Antibody substitutions against prefoldin subunit 6

The target was prefoldin subunit 6 from an unclassified Amoebophrya, and the binder was an antibody Fv. All structures here were predicted, and all outcomes were computed from them rather than measured.

Target sequence: MVASSGNARGGGPVSQPSPEVTALATEFRELQKQLQTNYDSRMKLLTQQEENQTVAKEFAILEQDGVVYKLIGPVLVRQNLEDAKGNVDKRLNYIKEELDRADKVIVELEKDLEGKKVKLTDLMSAGGAAAPATQPAK

Starting design: VH: QVQLVQSGAEVKKPGSSVKVSCKASGYSLRFNYINWVRQAPGQGLEWMGRILPSVGSTDYNGKFKGRVTITADKSTSTAYMELSSLRSEDTAVYYCARESGPDQGFDYWGQGTLVTVSS VL: DIVMTQTPLSLPVTPGEPASISCRSSKSLGIVDENPDLYWYLQKPGQSPQLLIYQVSNRASGVPDRFSGSGSGTDFTLKISRVEAEDVGVYYCAQSFGISVTFGGGTKVEIK

H: and L: mark the antibody's heavy and light chains, unprefixed residues belong to the target, and numbering is sequential along each chain.

The starting design lay across the target's helices. At one end, H:Phe31 rested on a largely hydrophobic patch while H:Arg30 paired with Asp112. In the middle, H:Tyr33, H:Arg50 and H:Asp59 formed a polar network with Glu98 and Arg101. Further along, H:Asp103 and L:Asp37 made salt bridges to Arg91, and L:Ile99 lay against Tyr94. This design was the current lead at the outset.

1. The first candidate had tyrosine in place of H:Phe31 and isoleucine in place of L:Phe97. H:Phe31 had touched Leu31, Gln34, Val105, Glu108 and Leu109, while L:Phe97 had covered Asn87, Lys90 and Arg91. The pair scored level with the current lead and was set aside. Tyrosine added a hydrogen bond to Asp112, whereas isoleucine kept only a backbone hydrogen bond to Arg91, so a gain may have offset a loss.

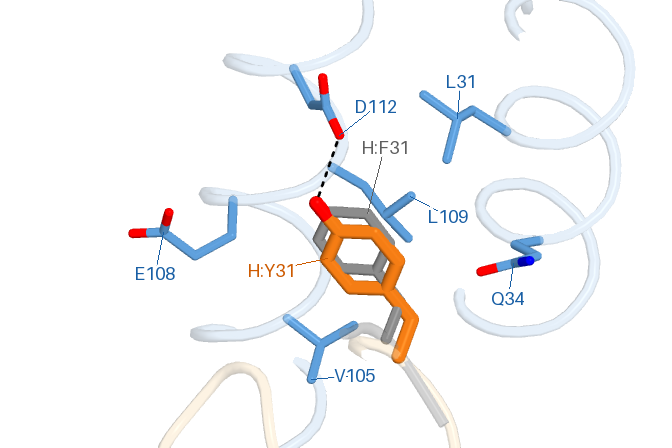
Tyrosine in place of H:Phe31 near Leu31, Val105 and Asp112, with the old side chain gray, the new one orange and target residues blue. Only one of the repeated predictions is pictured each time, with dashes for its possible hydrogen bonds; the discussion ignores those that don't recur across predictions.

2. Next came arginine in place of H:Phe31, the CDR-H1 ring against Leu31, Val105 and Leu109. The predicted effect was strongly negative. The antibody could not be placed reliably, perhaps because a flexible, charged side chain suited this hydrophobic patch poorly despite the acidic residues nearby.

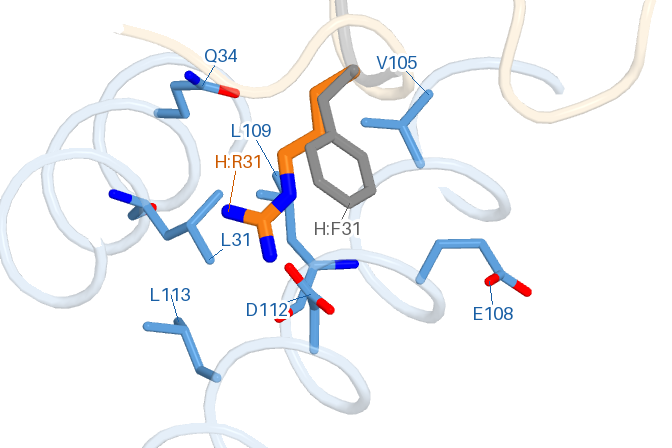
Arginine in place of H:Phe31, overlaid on the earlier pose near Leu31, Val105 and Leu109.

3. This candidate carried arginine in place of H:Leu52, a CDR-H2 residue resting on Arg101 and Val105. It scored below the current lead. In a shifted pose, the arginine paired with Glu98 but left Val105, while H:Arg50 lost Glu98 and H:Val55 lost Lys104. Gains elsewhere, including a salt bridge from H:Asp103 to Lys44, apparently failed to compensate.

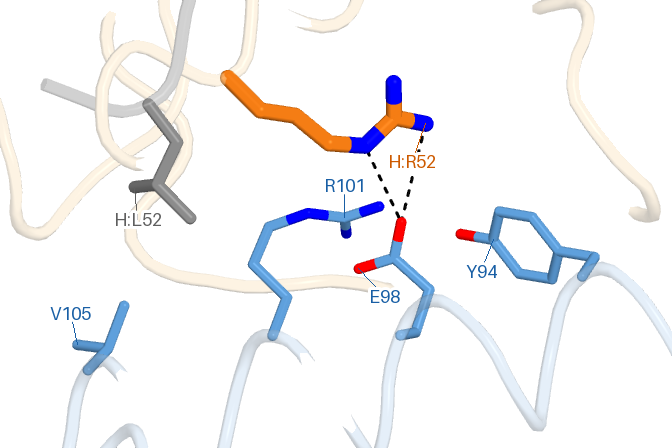
Arginine in place of H:Leu52, with Glu98, Arg101 and Val105.

4. Tyrosine in place of H:Phe31, on the patch around Leu31 and Leu109, was then tried alone. The predicted effect was positive, and this candidate became the current lead. The ring kept most of its packing and hydrogen-bonded to Asp112, although H:Arg30 lost its salt bridge there and L:Ile31 left Val88. Tyrosine probably suited both the patch's nonpolar center and its acidic rim, a benefit the earlier isoleucine had seemingly masked.

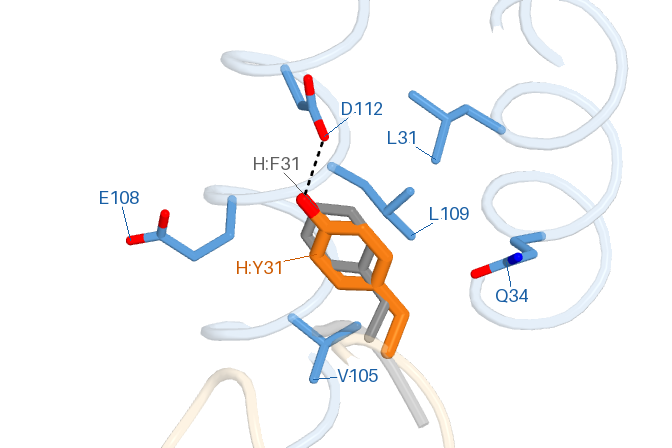
Tyrosine in place of H:Phe31, with Leu31, Leu109 and Asp112.

5. Aspartate was put in place of L:Asn35, a CDR-L1 residue with no consistent target contact. The predicted effect was neutral, and asparagine stayed. Aspartate only grazed Lys44 and Gln48, probably too loosely for its charge to matter, and H:Leu52 lost contact with Arg101.

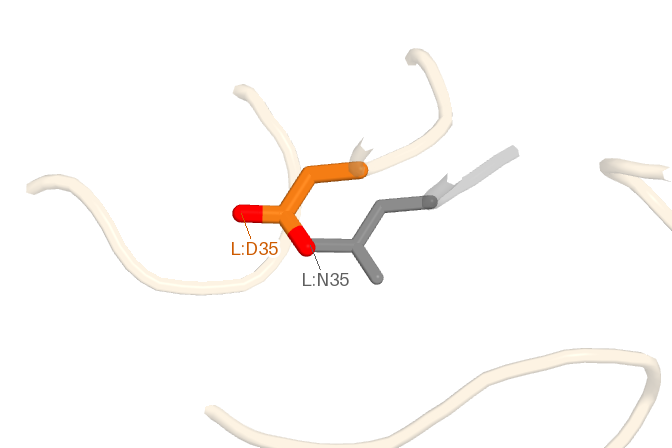
Aspartate in place of L:Asn35, with no target residue close enough to draw.

6. Another candidate had tyrosine in place of H:Asp59, which had formed a salt bridge from CDR-H2 to Arg101. It scored far below the current lead. Tyrosine leaned on Arg101 and hydrogen-bonded to it and to Glu97, but H:Tyr33 lost its bond to Arg101. Neutral contacts seemed a poor replacement for the charge pair.

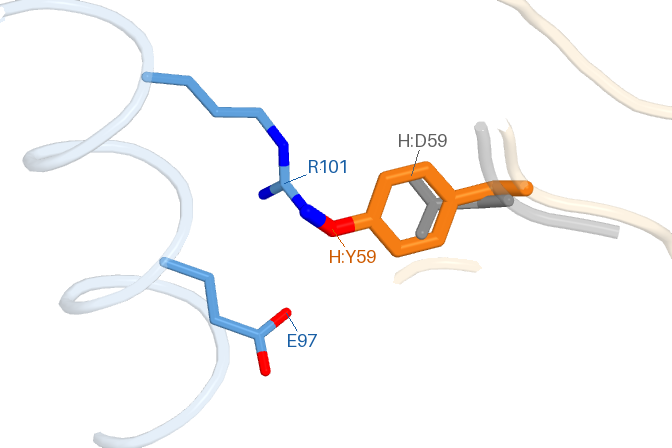
Tyrosine in place of H:Asp59, with Glu97 and Arg101.

7. In the same loop, glutamine went in place of H:Ser57, which had only brushed Arg101. This scored about even with the current lead and was not kept. The longer side chain packed against Arg101, suggesting that extra contact alone was worth little here.

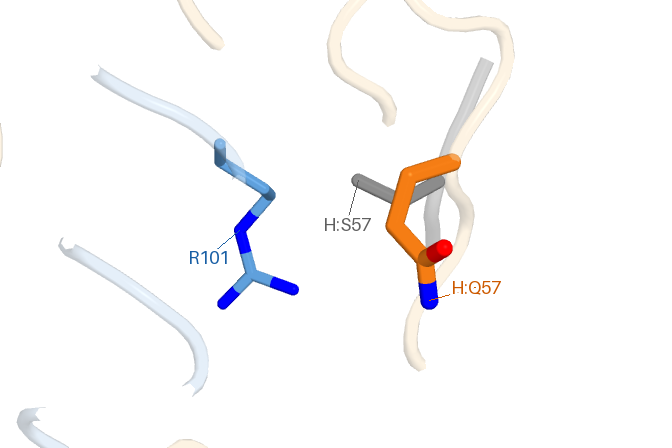
Glutamine in place of H:Ser57, beside Arg101.

8. Proline was tried in place of L:Val32, a CDR-L1 residue touching Glu51, Asn52 and Val55. The predicted effect was negligible, so valine remained. Proline held no lasting contact, but H:Asn32 and the H:Ser28 backbone gained hydrogen bonds to Gln34, and L:Ile31 met Asn52. These may have balanced the loss.

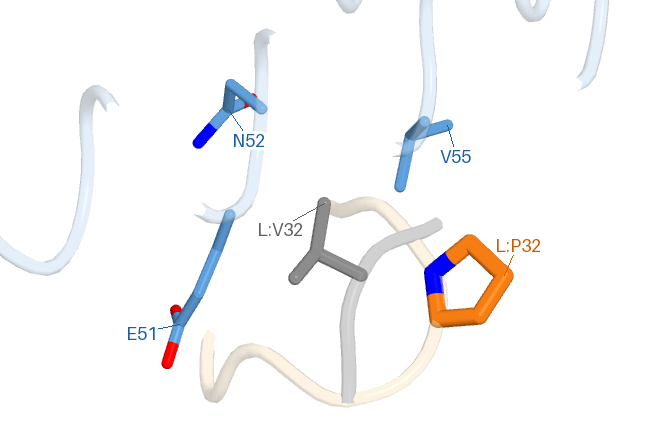
Proline in place of L:Val32, with Glu51, Asn52 and Val55.

9. Two CDR-H1 substitutions came together: leucine in place of H:Tyr31 and tryptophan in place of H:Tyr33. The former tyrosine had spanned the hydrophobic patch and Asp112, and the latter had hydrogen-bonded to Glu98 and Arg101. The candidate scored far below the current lead, and no dependable pose emerged. Losing both hydroxyls or adding bulk near Arg101 could have been responsible, but neither substitution was tested alone.

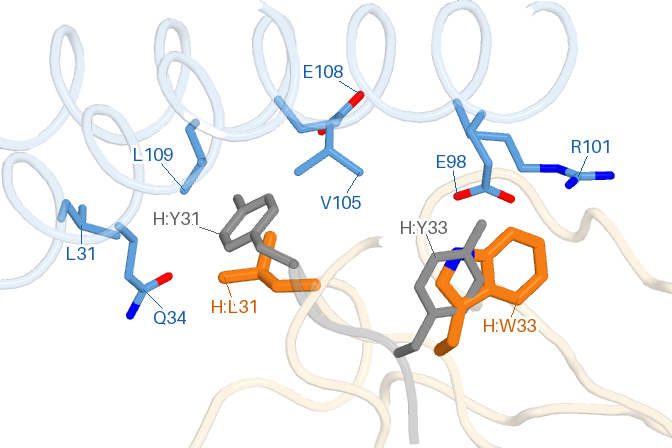
Leucine in place of H:Tyr31 and tryptophan in place of H:Tyr33, with Leu31, Glu98, Arg101 and Val105.

10. This candidate combined glutamate in place of H:Asp103, in CDR-H3, with leucine in place of L:Gly98, in CDR-L3. In the current lead, the aspartate no longer held a steady contact, and the glycine merely skimmed Tyr94. The pair scored above the current lead and replaced it. Glutamate paired with Arg91, hydrogen-bonded to Gln48 and touched Leu45, while leucine lay against Lys90. Backbone hydrogen bonds also appeared from H:Ser28 to Gln34 and from H:Pro102 to Ser41. Longer reach plausibly helped, though neither substitution could be credited separately.

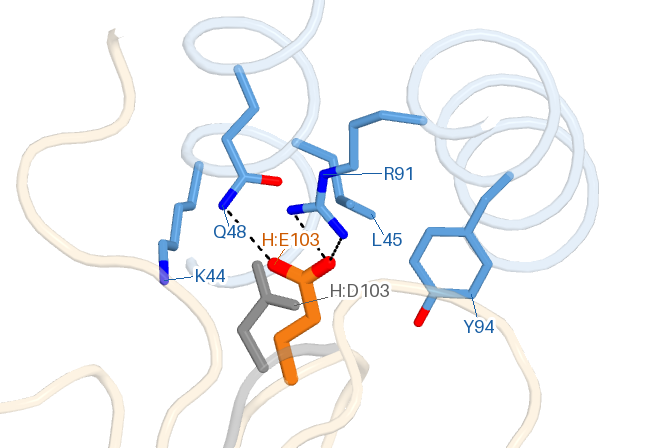
Glutamate in place of H:Asp103, with Lys44, Leu45, Gln48 and Arg91.

11. Aspartate in place of L:Asn35 came up again, now that the asparagine had a backbone hydrogen bond to Lys44. The candidate scored on a par with the current lead and was dropped. Aspartate made only glancing contact with Lys44 and Gln48, so that bond probably contributed little.

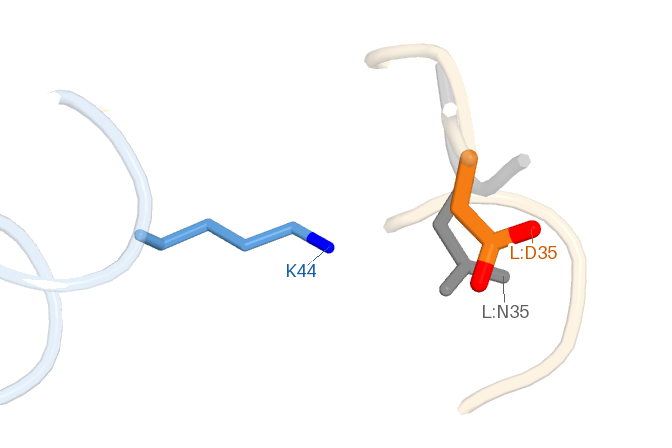
Aspartate in place of L:Asn35, beside Lys44.

12. Tyrosine in place of H:Arg50 was paired with tryptophan in place of L:Phe97. The arginine had bridged to Glu98 while sitting near the like-charged Arg101, and the phenylalanine had met Arg91 through packing and a backbone hydrogen bond. A large negative effect was predicted. With no trustworthy pose, the cause stayed open between the lost charge pair, the bulkier ring or both.

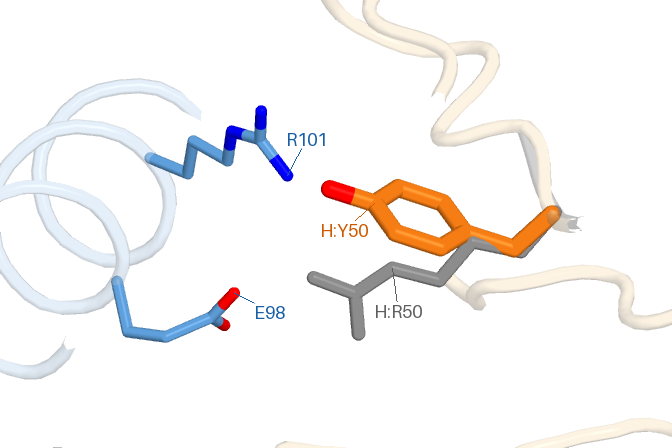
Tyrosine in place of H:Arg50, overlaid on the earlier pose near Glu98 and Arg101.

13. CDR-H2 next received isoleucine in place of H:Val55 and tryptophan in place of H:Asp59. Valine had rested on Lys104, and aspartate had paired with Arg101. The result scored far below the current lead. The antibody adopted a different pose, with tryptophan on Glu110 and isoleucine just reaching Val107 and Glu110. As in candidate 6, removing the acid was a likely cause, though isoleucine may have contributed.

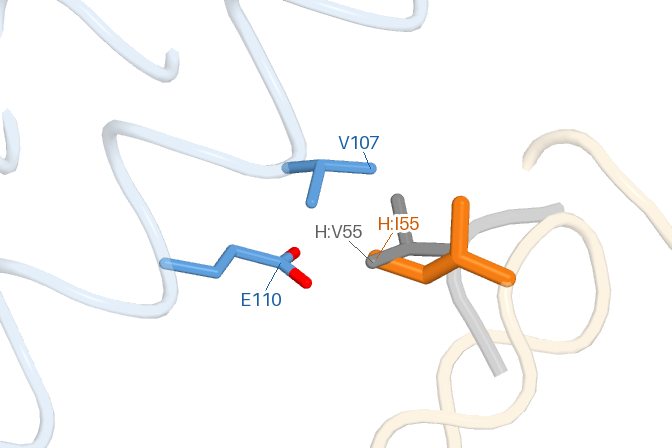
Isoleucine in place of H:Val55 near Val107 and Glu110, with the old binder overlaid on the new pose.

14. Tyrosine was placed in CDR-H2 in place of H:Ser57, which still lay at the fringe of Arg101. The predicted effect was sharply negative. No reliable pose was available to explain it, but a rigid ring may have crowded a site that had tolerated flexible glutamine.

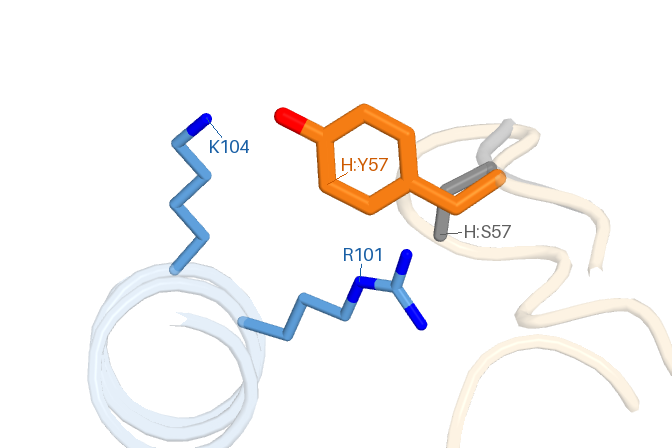
Tyrosine in place of H:Ser57, overlaid on the earlier pose near Arg101 and Lys104.

15. Aspartate was then tried in place of H:Ser57, the same serine lightly touching Arg101. This candidate scored above the current lead and took over. Aspartate packed against Arg101 and formed a salt bridge with it. Given the glutamine and tyrosine results, a negative charge on a compact side chain was the likely advantage.

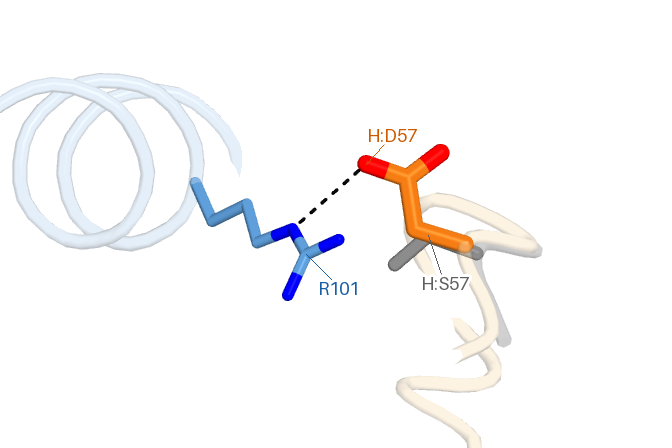
Aspartate in place of H:Ser57, beside Arg101.

Candidate 15 was the best design overall, scoring far above the start with a confidently predicted interface. It carried tyrosine in place of H:Phe31, aspartate in place of H:Ser57, glutamate in place of H:Asp103 and leucine in place of L:Gly98.

Final design: VH: QVQLVQSGAEVKKPGSSVKVSCKASGYSLRYNYINWVRQAPGQGLEWMGRILPSVGDTDYNGKFKGRVTITADKSTSTAYMELSSLRSEDTAVYYCARESGPEQGFDYWGQGTLVTVSS VL: DIVMTQTPLSLPVTPGEPASISCRSSKSLGIVDENPDLYWYLQKPGQSPQLLIYQVSNRASGVPDRFSGSGSGTDFTLKISRVEAEDVGVYYCAQSFLISVTFGGGTKVEIK

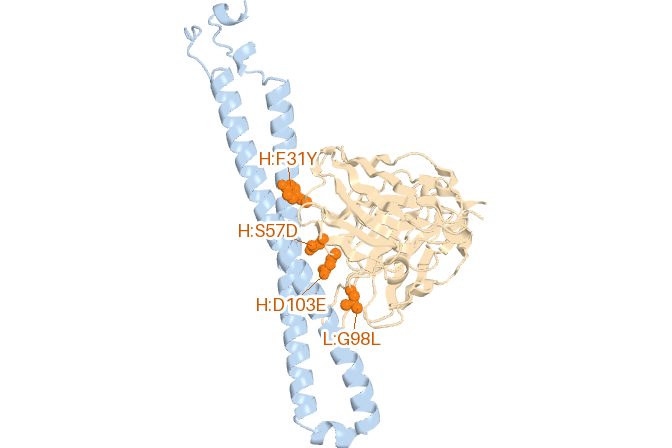
The whole final complex, with the target pale blue, the binder pale orange and side chains that differ from the start as orange spheres.

Against this target, the predictions favored an aromatic ring on the Leu31, Val105 and Leu109 patch, best supplied by H:Tyr31 with its hydroxyl reaching Asp112. At the center they favored matched charges: the short acids H:Asp57 and H:Asp59 around Arg101, and H:Arg50 opposite Glu98, supported by hydrogen bonds from H:Tyr33 and nonpolar packing from H:Leu52. Around Lys44, Lys90 and Arg91, they favored the longer acid H:Glu103 together with hydrophobic L:Leu98, alongside the retained L:Asp37 and L:Phe97.

The substitutions tried in CDR-L1 made little predicted difference. The changes to avoid, by these predictions, were arginine at the packing positions H:31 and H:52, bulky aromatics at H:57 or H:59, and combinations that removed the polar partners of Glu98 and Arg101.